The target, a MarR family winged helix-turn-helix transcriptional regulator from Actinomycetes: MIFEDQLQTEPDVPTCANAGVGAMPVLARLASLVDGVVARVASDCDLTPVQARMLCILERGPWRMAELAHALGAEKAALTGLVDRAERRGLVRRAAVPGDRRALHVVLTEDGARSAAAFRAAADGALERLLEPLTDAEHAAFDRAMAVVVESQRVPGRGGPASSPA

The starting binder, a 74-residue minibinder: RERRLRREFWDAFFDYFLAQGQFRRDLREVLREGEENGDDEETRRRIRRATADYLRAFLRFLLALLRRRRRRRR

Co-folded model of the target and the binder:
Amino acid sequence: MIFEDQLQTEPDVPTCANAGVGAMPVLARLASLVDGVVARVASDCDLTPVQARMLCILERGPWRMAELAHALGAEKAALTGLVDRAERRGLVRRAAVPGDRRALHVVLTEDGARSAAAFRAAADGALERLLEPLTDAEHAAFDRAMAVVVESQRVPGRGGPASSPA
Amino acid sequence: RERRLRREFWDAFFDYFLAQGQFRRDLREVLREGEENGDDEETRRRIRRATADYLRAFLRFLLALLRRRRRRRR
């Protein structure tokens, strides 16, 4: 019943308009453009977008299955399928942890690390190209505008220092 | 110097990836509970917070990207 109104080719990603929050329409459009660039780069590297995301996360080290599911925003069954497919392709490996038999870790293989590095290099170039049309004046103005937004999120009391980033 | 900016960019990109996953999870859970309890102000407030957190991560990524581009124009 939830897709009665119309079928969409790219509808799963929530946007500010879909979430019912008044956000800057241009910021939401820019996020969509970036996601499109990332998805195209992943496809060029023979990866789905979620596979590319998972490989980049695993570059930071081994992850427990439950923690990886949480990081990707995936349910357990969906993560299991994703890991099984990546393992059959030789990109990741599942490993038991000594001393904790109930926890499985997902580990990046050498081929998986090579794929992640190739994805990162290609994404780096494609994202830089996305910003090429900006003049120096436009770049500076955008930087200043974003600084204003960041300052408006400043905690008026003492909440910020007490919560310190950890 | 260039390695630091590249690392900062990749940290922001990584955080943006995590924020996408978190946003999907938050919305799914909030909307499911909202259907059972009806549409109320608390549900809308939680959606707004999740959206703001997601856009904040995206904004940090944009700033890191812009700062890296400025370096390369030389």

The site was mostly helical. The binder's first helix lay against the target's Val38, Arg53, Ile57 and Arg60. Its second covered a nonpolar stretch including the target's Leu27, Val34, Leu127, Phe142 and Met146, bordered by acidic residues. All structures and outcomes here came from computation, not from experiment. Each candidate carried binder replacements and was compared with the reference, the best design up to that point.

Leu27 to Ile with Phe61 to Tyr rendered the binder far less potent in the prediction. Ile27 lost leucine's contact with the target's Pro14, while Tyr61 kept the target's Val34 but lost Leu127. A hydroxyl may have suited this nonpolar patch poorly, though either replacement could have been responsible.

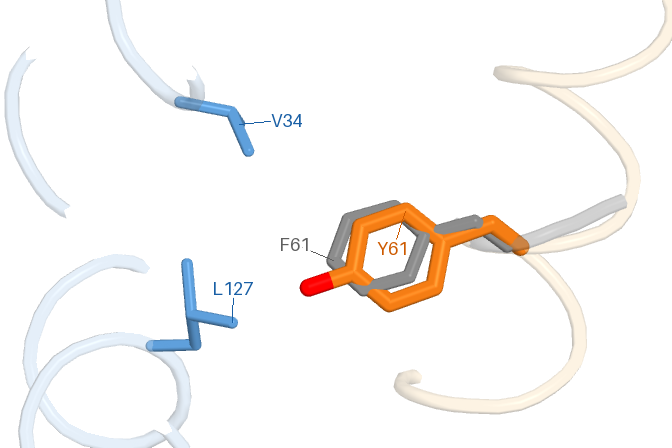
Phe61 to Tyr beside the target's Val34 and Leu127, with the old side chain gray, the new one orange and target residues blue. Only one of the repeated predictions is pictured each time, with dashes for its possible hydrogen bonds; the text follows the consensus of the predictions, so the two can differ.

Versus the reference, the candidate with Phe17 to Lys and Tyr54 to Asn was predicted to be the weaker binder. Phe17 had nestled among the target's Val38, Arg53, Cys56 and Phe119. Lysine formed a salt bridge to the target's Asp35, but of those four it kept only the like-charged Arg53. Asn54 lost tyrosine's faint contacts, and the binder shifted.

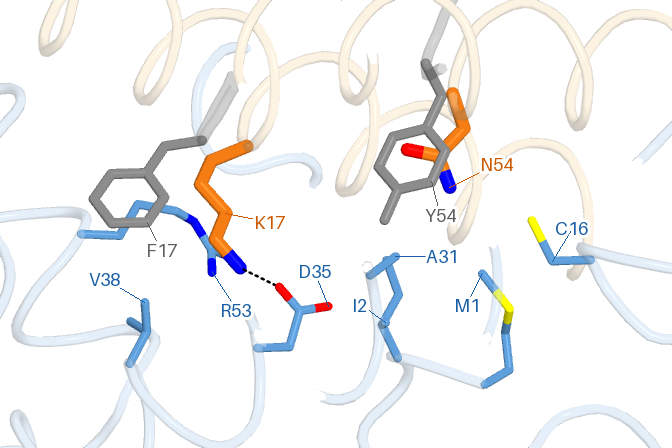
Phe17 to Lys and Tyr54 to Asn, with target residues including Asp35, Val38 and Arg53.

Following Ile47 to Met and Leu62 to Trp, the binder was expected to bind more weakly. Position 47 made no lasting contact either way. Trp62 reached beyond the target's Phe142 to Leu30, Val34, Leu130 and Met146, but the binder's Leu55 and Phe58 lost the target's Leu27. The bulky ring may have displaced its neighbours.

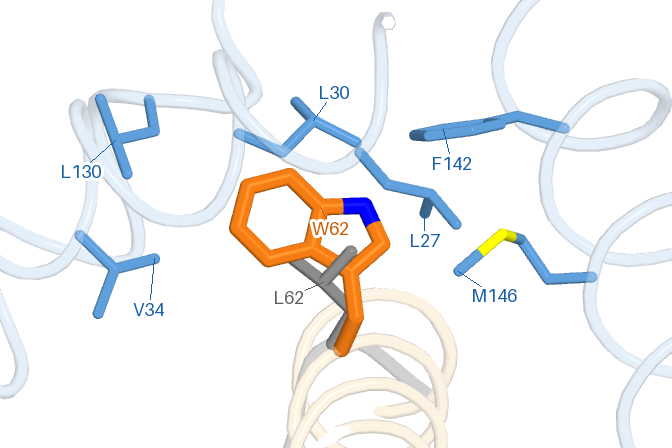
Leu62 to Trp among the target's Leu30, Val34, Leu130, Phe142 and Met146.

Phe17 to Asp with Phe58 to Met yielded a binder modelled to grip far less firmly. No reliable pose emerged, so the new contacts were unknown. Phe58 had lain against the target's Leu27, Leu30, Ala31 and Val34, and removing an aromatic ring from each helix plausibly cost too much nonpolar packing.

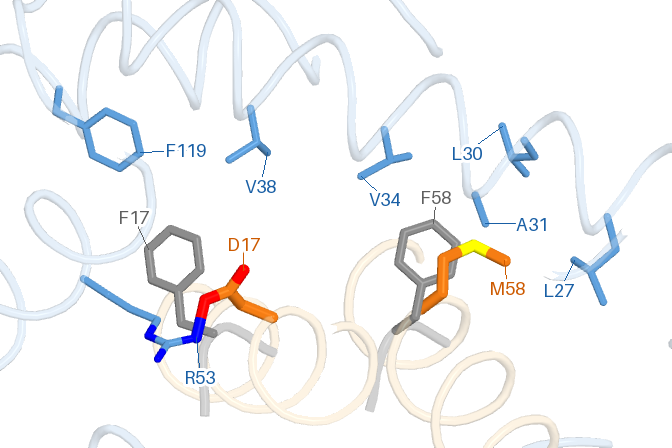
Phe17 to Asp and Phe58 to Met, with target residues including Leu30, Val34, Val38 and Phe119.

With Leu27 to Pro and Phe58 to Trp, the computed interaction was greatly weakened. Again the binder could not be placed with confidence. Proline could have disrupted the first helix, and tryptophan could have crowded the space that held Phe58.

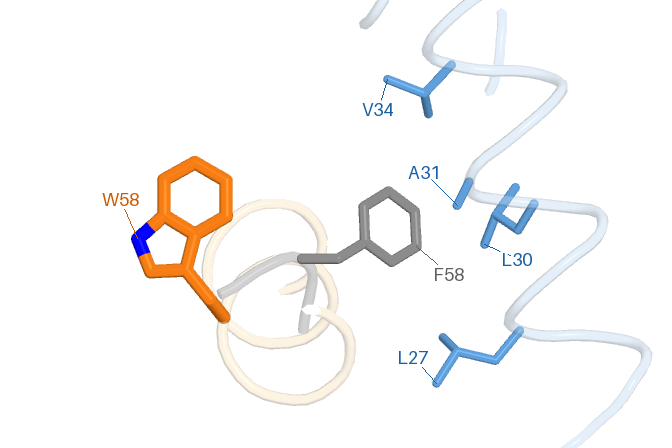
Phe58 to Trp, laid onto the earlier design's pose, with the target's Leu27, Leu30, Ala31 and Val34.

Trp10 to Asp with Gln20 to Ile rendered the binder more potent, as modelled. Trp10 had rested on the target's Arg120. Aspartate formed a salt bridge with it and a backbone hydrogen bond with the target's Arg60, so a negative charge appeared to suit this basic patch. Ile20 traded glutamine's hydrogen bond to the target's Asp35 for packing against Arg53, with which the binder's Phe17 also gained a backbone hydrogen bond. Both replacements were carried forward in the new reference.

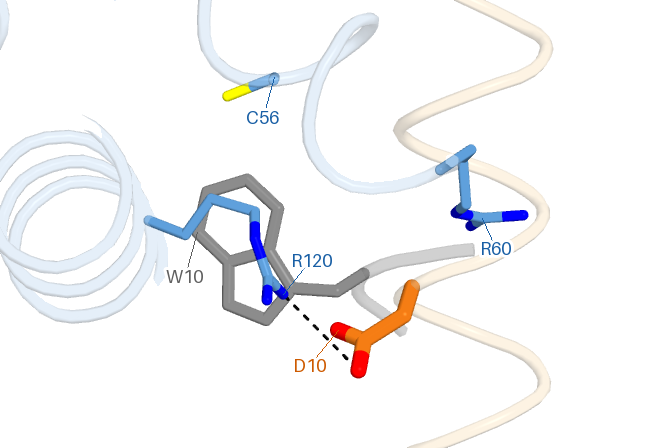
Trp10 to Asp with the target's Cys56, Arg60 and Arg120.

Against this reference, the candidate with Ile20 to Leu and Leu59 to Phe was predicted to be much the weaker binder. Leu20 still touched the target's Arg53, and Phe59 added the target's Val149 and Val150 to Leu27 and Met146. However, the binder's Phe17 lost its backbone hydrogen bond and its Arg67 lost a salt bridge to the target's Asp143, suggesting a disturbed fit.

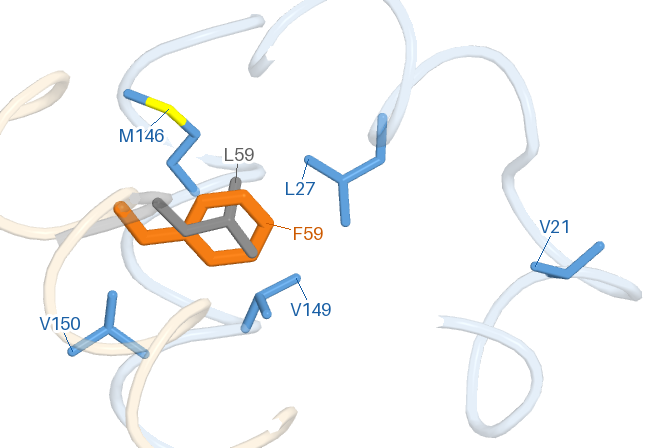
Leu59 to Phe near the target's Leu27, Met146, Val149 and Val150.

Following Ile20 to Gln and Phe58 to Leu, predicted binding was far weaker. Gln20 hydrogen-bonded to the target's Asp35 and Arg53, but the backbone bond at the binder's Phe17 disappeared. Leu58 kept the target's Ala31 and Val34 while losing Leu30, perhaps because it filled the space less completely.

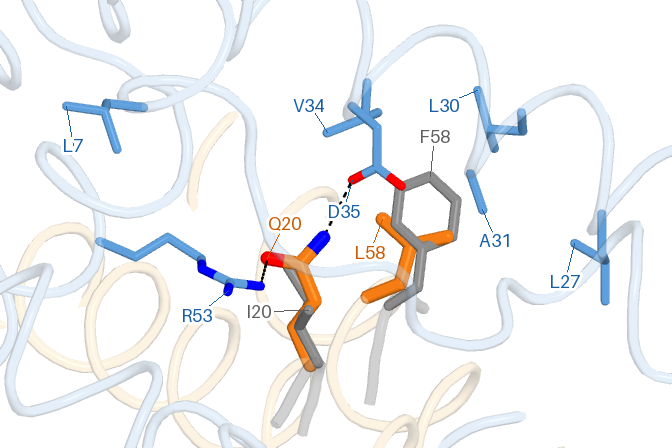
Phe58 to Leu and Ile20 to Gln, with target residues including Leu30, Val34, Asp35 and Arg53.

Phe14 to Asp with Arg60 to Leu yielded a binder expected to grip about as firmly as the reference. Asp14 gave up packing on the target's Ile57 and formed salt bridges with the target's Arg60 and Arg120, while the binder's Asp10 lost its bonds to both. One aspartate seemingly took over from the other. Leu60 touched the target's Val150, as arginine had.

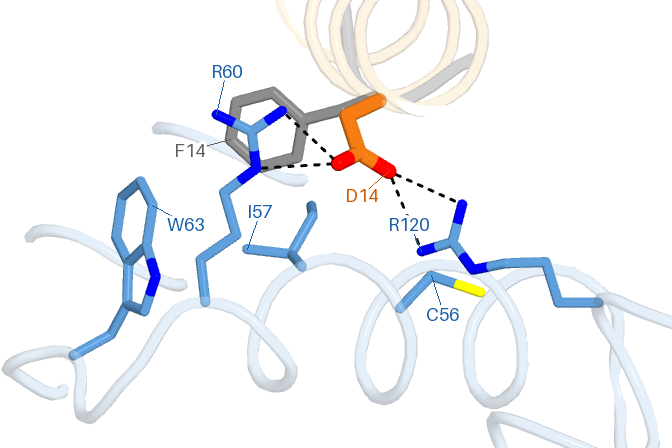
Phe14 to Asp near the target's Ile57, Arg60 and Arg120.

With Ala52 to Phe and Arg56 to Phe, the modelled interaction was essentially preserved. Position 52 went from grazing the target's Val21 to resting on Met24, and position 56 moved from the target's Val155 to Val149 and Gln153. The added aromatic surface brought no evident benefit.

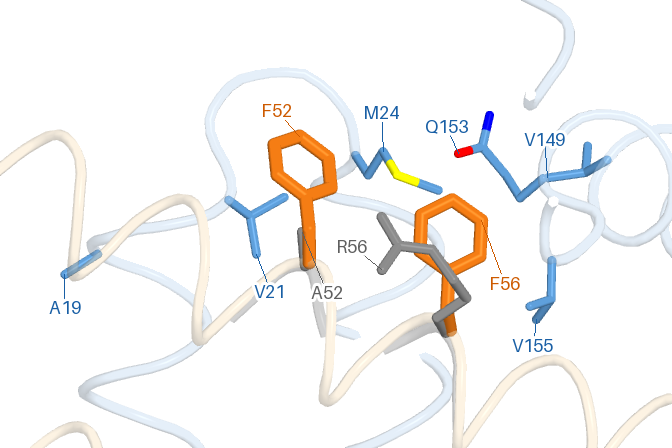
Ala52 to Phe and Arg56 to Phe, with target residues including Met24, Val149 and Gln153.

Ile20 to Gln with Arg25 to Tyr rendered the binder less potent in the prediction. Gln20 exchanged packing on the target's Arg53 for a hydrogen bond to Asp35. Tyr25 still touched the target's His70 but lacked arginine's hydrogen bonds to its side chain and backbone. The pose moved, and either loss could have mattered.

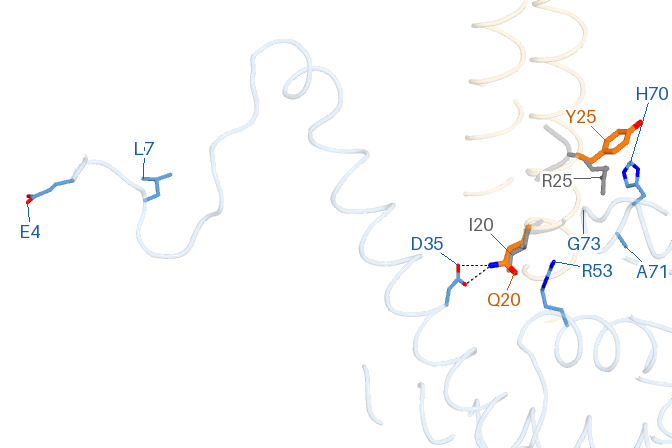
Arg25 to Tyr and Ile20 to Gln, with target residues including Asp35, Arg53 and His70.

Versus the reference, the candidate with Ile20 to Val and Leu55 to Val was computed to be the weaker binder. Val20 stayed against the target's Arg53, but Val55 only grazed the target's Leu27, where leucine had packed. Shorter side chains probably left a looser fit.

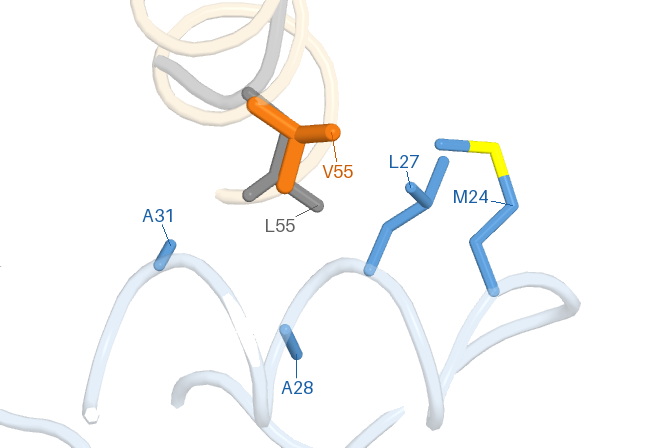
Leu55 to Val beside the target's Met24, Leu27, Ala28 and Ala31.

Following Phe17 to Tyr and Leu62 to Arg, the binder was predicted to bind far more weakly, and no dependable pose was found. Leu62 had sat among the target's Leu30, Phe142 and Met146, a likely costly place for a charge. The hydroxyl of Tyr17 may also have fitted poorly.

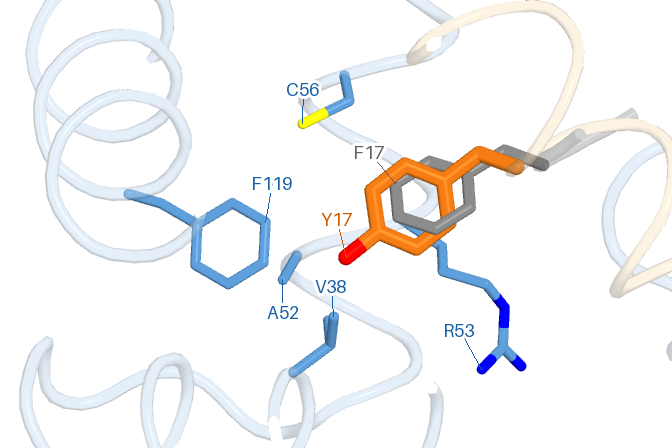
Phe17 to Tyr with the target's Val38, Ala52, Arg53, Cys56 and Phe119.

Arg48 to Ile with Leu65 to Glu yielded a binder whose modelled grip was about as firm as the reference's. Position 48 only brushed the target either way. Glu65 kept the target's Leu127, lost Leu131 and approached the like-charged Asp124. New contacts from the binder's Ile20 and Phe23 to the target's Asp12 to Pro14 loop may have compensated.

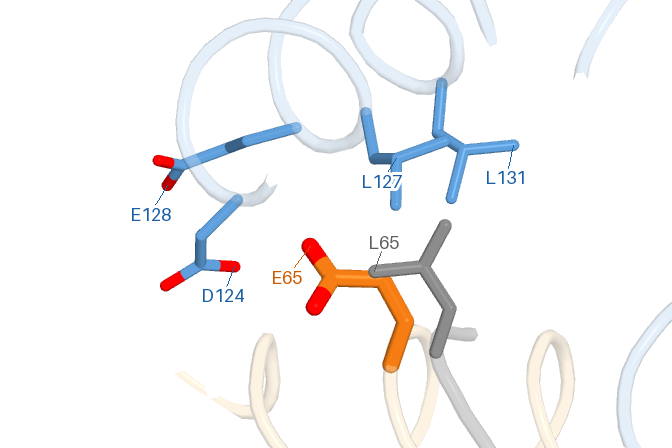
Leu65 to Glu near the target's Asp124, Leu127, Glu128 and Leu131.

With Leu65 to Trp and Leu66 to Pro, the predicted interaction was largely preserved, although the pose shifted. Trp65 retained the target's Leu127 and Leu131. Pro66 kept the target's His139 but lost Leu131, Phe142 and Met146. Proline may have been tolerated because it lay near the helix end.

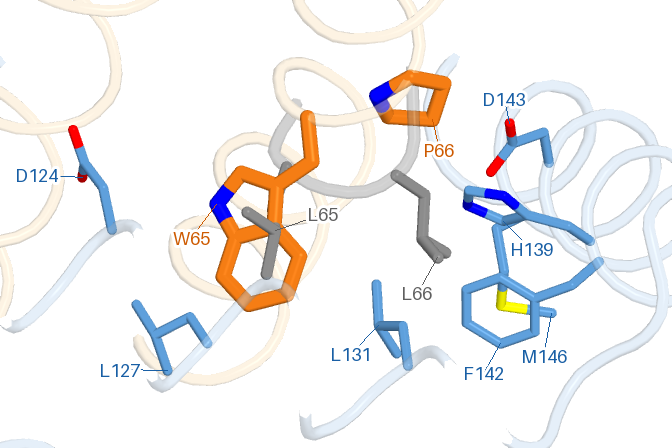
Leu65 to Trp and Leu66 to Pro, with target residues including Leu127, Leu131, His139 and Phe142.

Glu35 to Arg with Phe61 to Met rendered the binder more potent, as computed. Position 35 had no lasting target contact in either form, and Met61 merely grazed the target's Val34, whereas phenylalanine had packed on Leu127. These contacts did not explain the gain. Elsewhere, the binder's Ile20, Phe23 and Arg24 engaged the target's Asp12 to Pro14 loop, though similar contacts had appeared earlier without improvement. Both replacements were kept.

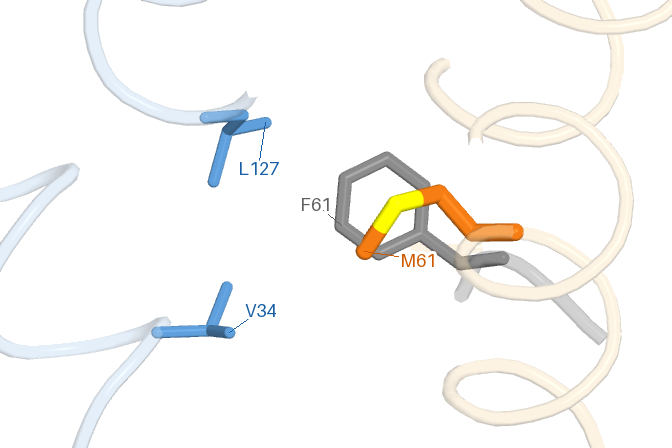
Phe61 to Met near the target's Val34 and Leu127.

The best design overall thus carried Trp10 to Asp, Gln20 to Ile, Glu35 to Arg and Phe61 to Met. It had a confidently modelled interface and was predicted to bind far better than the start.

Its sequence: RERRLRREFDDAFFDYFLAIGQFRRDLREVLREGRENGDDEETRRRIRRATADYLRAFLRMLLALLRRRRRRRR

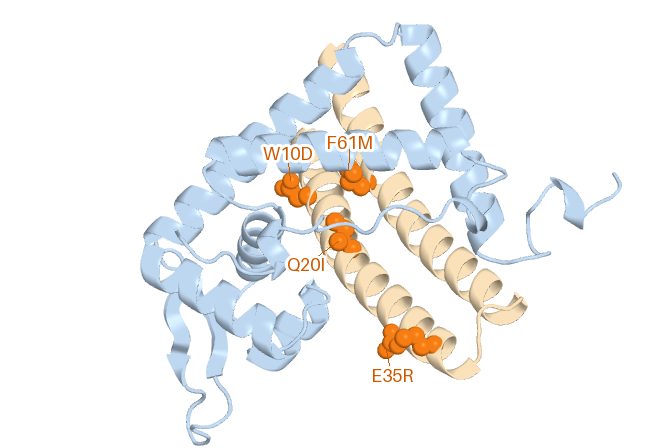
The final complex, with the target pale blue, the binder pale orange and side chains that differ from the start as orange spheres.

Because replacements came in pairs, lessons about single positions remained inferences. On the binder's first helix, the predictions favored Phe17 against the target's Val38, Cys56 and Phe119, Ile20 against its Arg53, an aspartate near its Arg60 and Arg120, and Arg25 bonding to its His70. On the second, they favored Phe58 flanked by leucines at 55, 59 and 62, covering the target's Leu27, Leu30, Val34, Phe142 and Met146. Binder arginines toward the chain end complemented the target's Asp124, Glu128, Asp136 and Asp143. Binder position 61 accepted methionine, and 52, 56, 65 and 66 appeared tolerant. The predictions argued against charge at binder positions 17 and 62, larger rings at 58, 59 and 62, and smaller side chains at 55 and 58.